Client: The target is an FMN-binding flavin reductase domain protein from Bacillota.

Target sequence: MKELHIAQVSEKIINELPDGALLTVESNGKLNTMAIGWATLGRVWNKPILTVMVRFSRFTHDVIKNADSFTVSFSTEGKLKEIIAKCGSKSGRDIDKFKEYNLTPEYVEGIESPYIAEGDLHLVCKMVYKNTMEPELLSDEIKDRWYKDNDYHTIYYGEVVKVLKNE

Starting minibinder: MFTKEEAKIHIEKAFREDDSPAAQEIASDLLDEIEQYFEETGEDEIYDEELFEMLNKRLEKKGKVLFTYEEFIKER

A model of the two together, with the target as the first chain:
């Protein structure tokens, strides 16, 4: 893995999100990964901040709520791309996705949540804030389109502490 | 067969770990289609095969991996 600066990959990250990525979280002995694609990247608190969103209904909601970290792994080709496409049919409540999909967790010193080695590009994040959506603050358009079932998101803010690229 | 609420829950289960943009669109559109089916037909339930076809048709349009019928029923 080669370490990069976030500015070297910010355009690529934004362009890759529509194709999906894997959010990975480990906390209190629980490890899970799920497909995501709604996220933001910017600067807040004089830090590079990645936001990710997890719906209330997801198993990851239970894992991430007390987590100190998370990672996001991207892959445009190969095994992980197919896994991103398939990952939504199974819950980490029901299977061990790492064994099922033969995924390799790799750790950065001082960060509890691993990244998935089979990915091309990894954002390693330290948790700094979270905020649960207040439904009355959503525009009617967004609420009607995406939240008819009242399955809102909590938004997690991570300081990007490492950017790793597969060589 | 599924009641309206069972059908919605079943679709939500199919995407319970897939918040990719394509999955979000498919799930939202399917929930609307299920609601419309029950409003238009006045039926109390929808056949398993019909819900299965609705799901796979939308998955195919977005290039996602389709369910087999066995996989679809197993999520119930």
């Amino acid at each position: 893995m080669k370490e990069l600066h976030i500015a070297q990959v910010s355009e690529k990250i934004i362009n890759e999100l529509p194709d999906g990525a894997l959010l990975t979280v480990e906390s209190n002995g629980k490890l899970n990964t799920m497909a995501i694609g709604w996220a933001t990247l910017g600067r807040v608190w004089n830090k590079p901040i990645l936001t990710v969103m997890v719906r209330f209904s997801r198993f990851t909601h239970d894992v991430i709520k007390n987590a100190d970290s998370f990672t996001v792994s991207f892959s445009t080709e190969g095994k992980l791309k197919e896994i991103i496409a398939k990952c939504g049919s199974k819950s980490g409540r029901d299977i061990d996705k790492f064994k099922e999909y033969n995924l390799t967790p790799e750790y950065v010193e001082g960060i509890e949540s691993p990244y998935i080695a089979e990915g091309d590009l990894h954002l390693v994040c330290k948790m700094v804030y979270k905020n649960t959506m207040e439904p009355e603050l959503l525009s009617d358009e967004i609420k009607d389109r995406w939240y008819k079932d009242n399955d809102y998101h909590t938004i997690y803010y991570g300081e990007v502490v490492k950017v790793l690229k597969n060589e | 067969m599924f009641t309206k609420e069972e059908a919605k829950i079943h679709i939500e289960k199919a995407f319970r770990e897939d918040d990719s943009p394509a999955a979000q669109e498919i799930a939202s559109d399917l929930l609307d289609e299920i609601e419309q089916y029950f409003e238009e037909t006045g039926e109390d339930e929808i056949y398993d095969e019909e819900l299965f076809e609705m799901l796979n048709k939308r998955l195919e349009k977005k290039g996602k991996v389709l369910f087999t019928y066995e996989e679809f029923i197993k999520e119930r």

Consultant: All the structures and outcomes here are computed, not measured in an experiment.

Client: What happens with E17K/D19E?

Consultant: Binder loop residue E17 forms a salt bridge with target K97 and hydrogen bonds with N32, A35 and F59, while binder D19 pairs with target R58. Predicted affinity falls sharply, and no reliable bound arrangement emerges. A lysine facing target K97 may be repelled, though the two substitutions are not separated here.

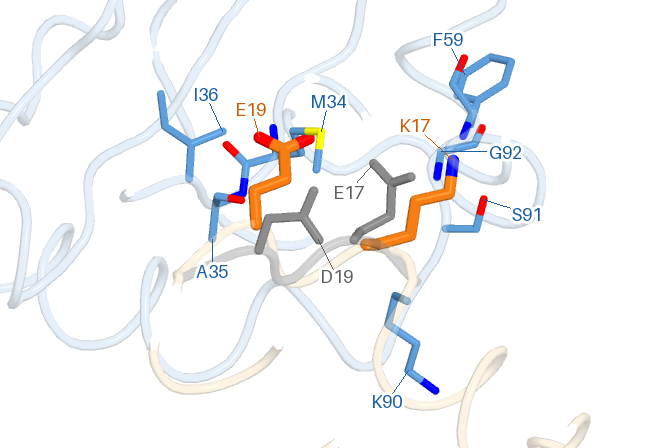
E17K/D19E overlaid on the earlier pose near target A35, F59 and K90, with old side chains gray, new ones orange and target residues blue. Each close-up shows one of several predicted models, with close polar atoms joined by dashes; the description keeps to bonds found in a majority of the models.

Client: And D18K, in the same loop?

Consultant: Binder D18 rests against target G88. This candidate is expected to be a far weaker binder than the start, and its placement is uncertain. The site is rich in arginine and lysine, so an acid probably suits it better than a base.

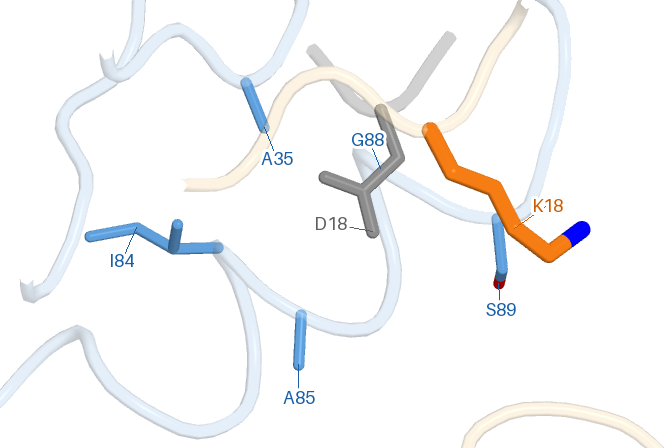
D18K beside target A85, G88 and S89.

Client: What about R16E/D19E?

Consultant: Binder R16 forms a salt bridge with target D94 and touches S91. Binder D19 meets target M34 and the A35 backbone as well as R58. The pair is predicted to improve binding, and this candidate becomes the incumbent. E16 now pairs with target R93. E19 keeps the bridge to target R58 and adds hydrogen bonds to H153 and the backbones of R55 and G37. Glutamate's extra carbon plausibly gives it better reach, but neither substitution can take the credit alone.

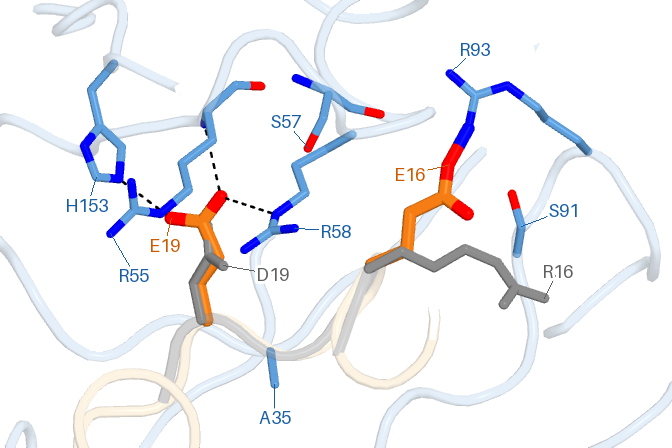
R16E/D19E among target R55, R58, R93 and H153.

Client: How does E12A fare on that background?

Consultant: E12, in the binder's first helix, sits near the like charge of target D149. The substitution is predicted to be harmless, with no clear gain, so it is not kept. Alanine only grazes target R58, and binder E19 picks up target V54. Any repulsion from E12 seems to cost little in this setting.

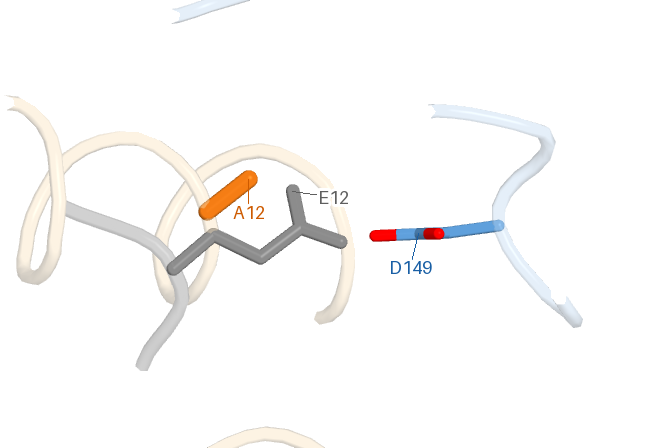
E12A near target D149.

Client: What does E19M/S28W do?

Consultant: Binder E19 holds the polar network around target R55, R58 and H153. S28, in the binder's second helix, hydrogen-bonds to target R145 and lies against W146. The combination is predicted to impair binding severely, leaving no dependable pose. Lost polar bonds or the bulk of tryptophan could each be responsible.

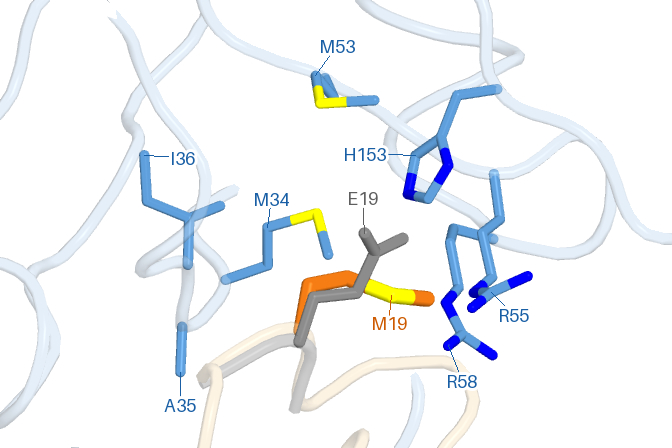
E19M overlaid on the earlier pose near target M34, R58 and H153.

Client: And E19L by itself?

Consultant: Besides making its polar bonds, binder E19 lies against target M34. Predicted affinity falls steeply, and the binder cannot be placed with confidence. Leucine offers nonpolar surface but neither a charge nor side-chain hydrogen bonds, which suggests that packing alone is not enough here.

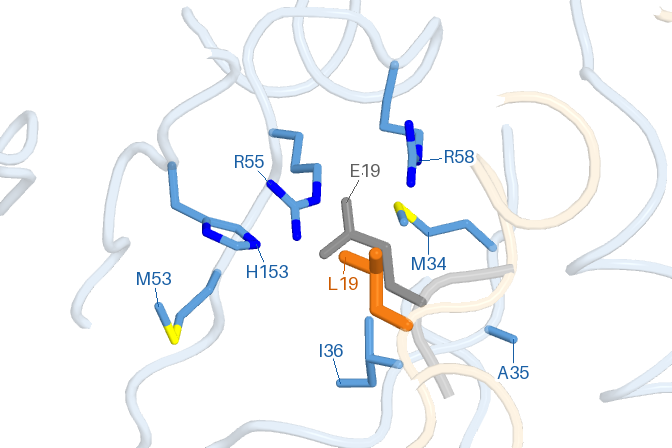
E19L among target M34, R55, R58 and H153.

Client: How about D29K/K64H?

Consultant: D29, in the binder's second helix, forms a salt bridge with target R145, while binder loop residue K64 just brushes target I84 and A85. This candidate is expected to be a much weaker binder, with no trustworthy complex. Putting lysine opposite an arginine is the likelier cause, although the histidine may contribute.

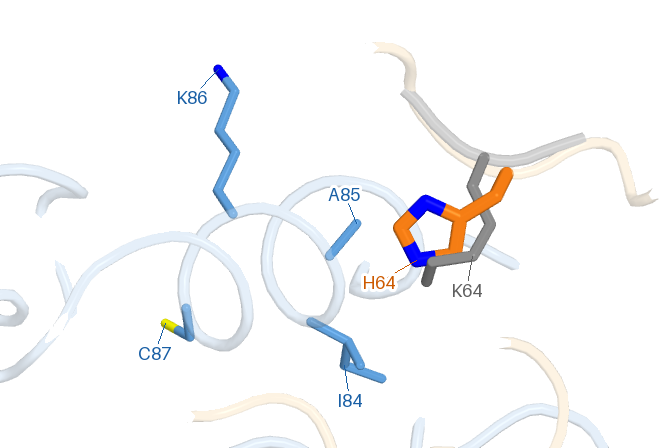
K64H beside target I84, A85 and K86.

Client: What comes of E25R?

Consultant: In the incumbent, E25 on the binder's second helix makes only glancing contact with target R145 and W146. Arginine is predicted to be very harmful, and the bound pose is unresolved. Such faint contacts don't explain so large a loss, though repulsion from target R145 is possible.

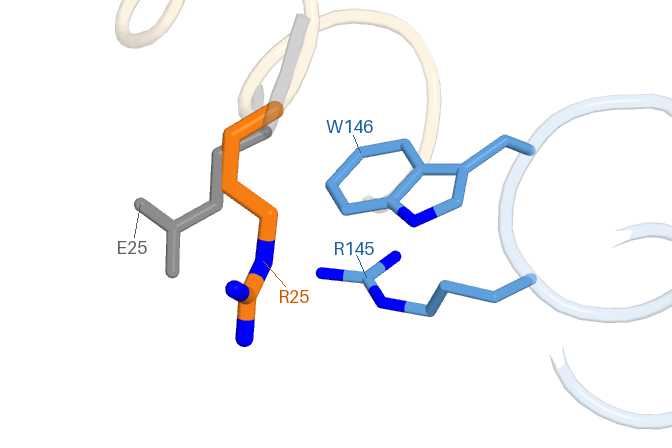
E25R overlaid on the earlier pose near target R145 and W146.

Client: And its neighbor, Q24V?

Consultant: Binder Q24 sits against target W38 and W146 and hydrogen-bonds to R55. The substitution is predicted to diminish binding greatly. Valine still touches both tryptophans, but the hydrogen bond is gone. The position appears to need glutamine's reach and polar tip as well as its packing.

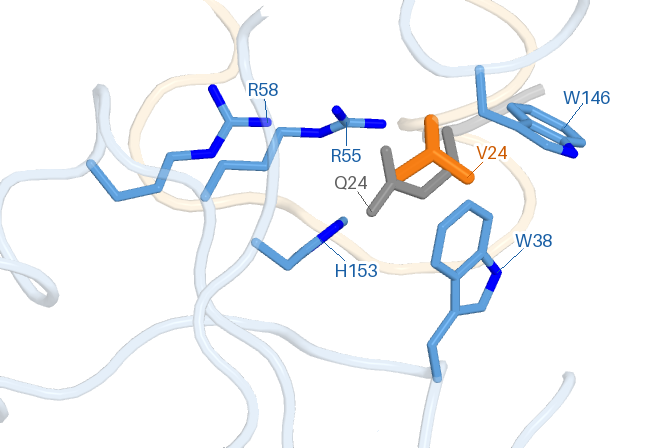
Q24V among target W38, R55 and W146.

Client: What about K64Q?

Consultant: Binder K64 lies at the fringe of target I84 and A85. Predicted affinity is about unchanged, and the incumbent keeps its lysine. Glutamine makes no lasting contact with the target, so the charge here seems to matter little. That fits D29K being the main problem in the earlier pair, without proving it.

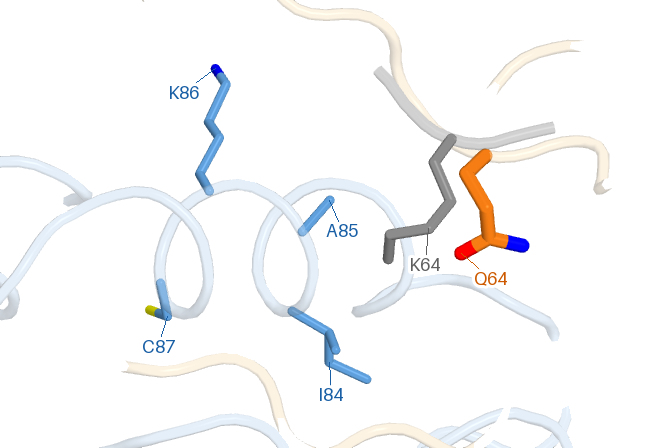
K64Q beside target I84, A85 and K86.

Client: How does E19W compare with the incumbent?

Consultant: It replaces the binder glutamate that links target R58, H153 and the R55 backbone. The candidate is expected to be a far weaker binder, and no convincing pose is found. A large, neutral ring cannot make the salt bridge and may also crowd the site.

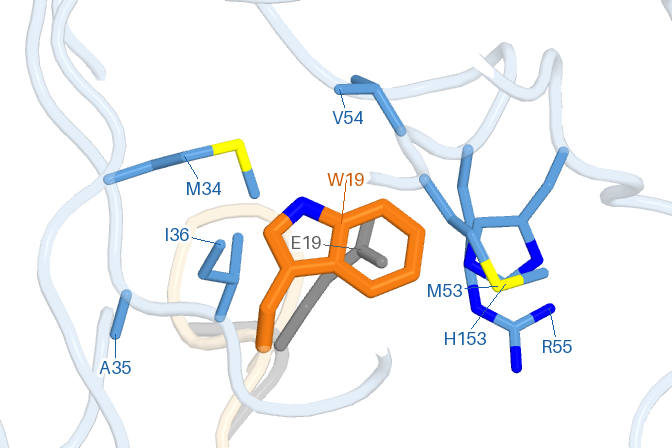
E19W overlaid on the earlier pose near target M34, R55 and H153.

Client: What does S20F/P21I do?

Consultant: Binder S20, in the loop, skims target G20 and the stretch from A35 to G37. Binder P21, early in the second helix, nestles against target P18 and G37. Together the substitutions are predicted to impair binding badly, with no settled placement. Larger side chains may not fit so near the target backbone, and losing proline may loosen the start of the helix. The two effects can't be told apart.

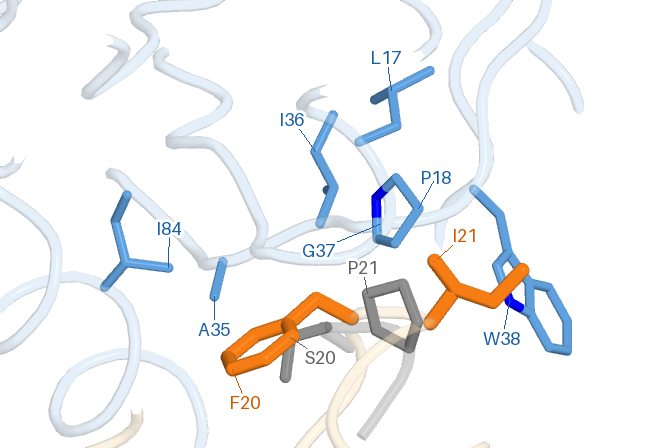
S20F/P21I near target P18, I36 and G37.

Client: And K8F?

Consultant: K8, in the binder's first helix, has no persistent contact with the target. The substitution is predicted to boost binding and joins R16E/D19E in the incumbent. Phenylalanine lies against target K148 and D149, probably adding useful packing, since an aromatic ring can cover the carbon portions of charged side chains. Binder E12, E16 and E19 also gain contacts with target D151, F59 and V54, respectively, while binder E17 loses its hydrogen bond to the target F59 backbone.

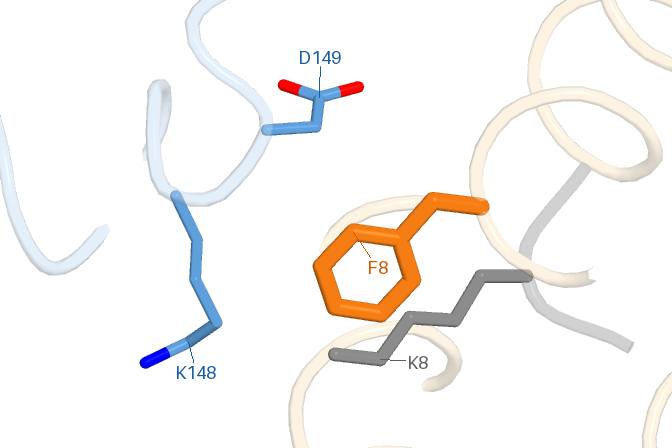
K8F beside target K148 and D149.

Client: What happens with E19K/E35D?

Consultant: Binder E19 still pairs with target R58, and E35, in the binder's second helix, forms a salt bridge with target K148. Predicted affinity falls a long way, and the complex is too uncertain to read. The shorter aspartate may play a part, but charge reversal at 19 is the stronger suspect, since every candidate without an acid there has fared poorly.

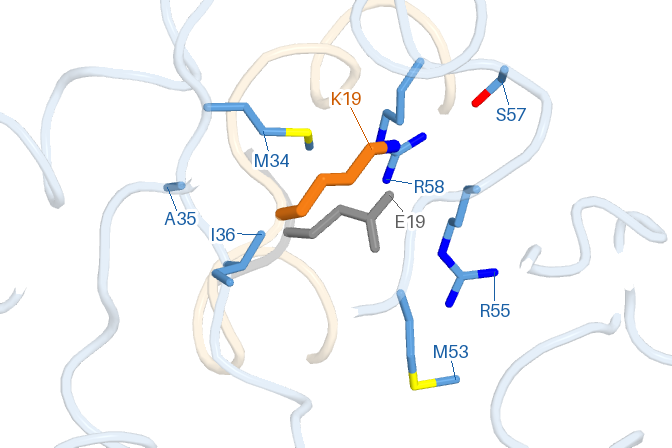
E19K overlaid on the earlier pose near target M34, R55 and R58.

Client: How about L31G?

Consultant: L31, in the binder's second helix, leans on target D149. Glycine is predicted to be harmful, so leucine stays. Position 31 no longer holds a contact, and binder V65 loses its packing against target K86, although binder E17 gains contacts with target F59 and K90. Removing the side chain likely costs packing, and glycine can also destabilize a helix.

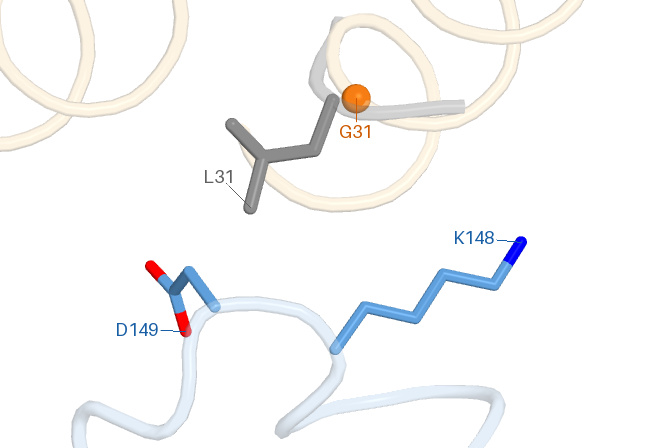
L31G near target K148 and D149.

Client: What does E12A do with F8 present?

Consultant: Binder E12 now presses against target S57 and D151, with its charge close to both D149 and D151. Predicted affinity rises, and the substitution is carried forward. Alanine touches those residues and target R58 only lightly. In the binder loop, E16 and D18 gain backbone hydrogen bonds to target F59 and R58, respectively, and E19 reaches target I36, while E17 loses its backbone bond to target A35. E12A made no clear difference before, so F8 may draw position 12 toward the acidic patch, where a glutamate becomes more costly.

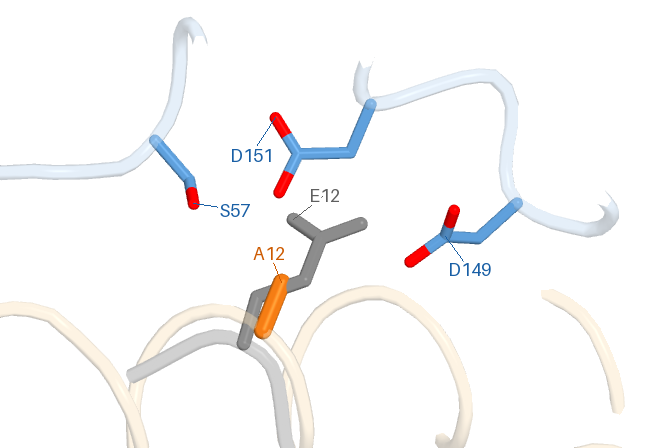
E12A among target S57, D149 and D151.

Client: And F15Q?

Consultant: F15, in the binder's first helix, hydrogen-bonds through its backbone to target R58. The substitution is predicted to diminish binding and is not kept. Glutamine scarcely reaches R58. Binder A12 and E16 gain backbone bonds to that arginine, but binder D18 loses its own, and E16 loses its backbone bond to target F59. Since F15's bond doesn't use the side chain, the ring probably acts indirectly by holding the adjoining loop in shape.

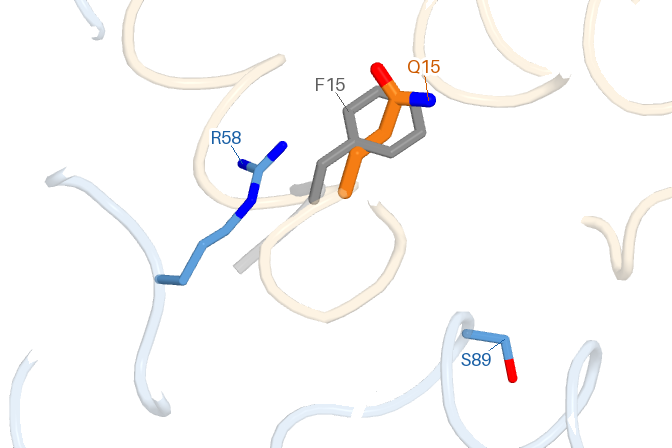
F15Q near target R58 and S89.

Client: Which candidate is best overall?

Consultant: The one carrying K8F/E12A/R16E/D19E. It is expected to be a far stronger binder than the start, and its interface is predicted with confidence.

Its sequence: MFTKEEAFIHIAKAFEEDESPAAQEIASDLLDEIEQYFEETGEDEIYDEELFEMLNKRLEKKGKVLFTYEEFIKER

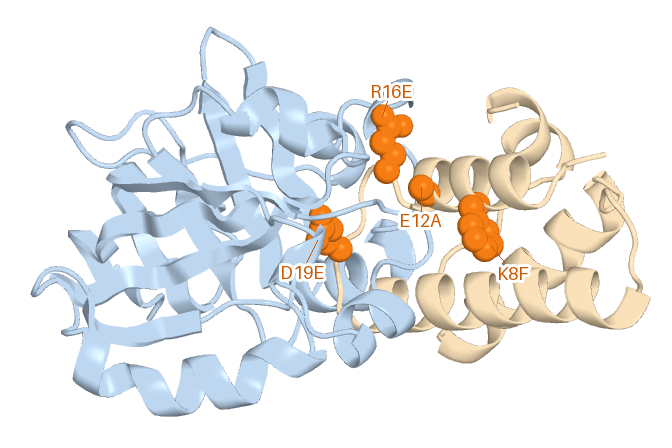
The whole complex, with the target pale blue, the binder pale orange and the side chains of K8F/E12A/R16E/D19E as orange spheres.

Client: So what does this target want from a binder?

Consultant: The predictions favor an acidic binder loop facing the target's basic residues: E16 with R93, E17 with K97 and, most clearly, E19 with R58, where it also bonds to target H153 and the R55 backbone. Around these, they favor keeping binder F15, D18 and the compact S20 and P21 pair.

On the binder's second helix, they favor glutamine at 24 to reach target R55 and leucine at 31 for packing. Binder S28, D29, D32 and E35 supply polar partners for target R145 and K148, though none is varied alone. On the first helix, they favor an aromatic ring at 8 and, with it, a small neutral residue at 12 beside target D149 and D151. Binder position 64 looks more tolerant.

They argue against positive charge at binder positions 18 and 25, and probably at 17, 19 and 29. They also argue against trading the polar bonds at 19 or 24 for hydrophobic contact.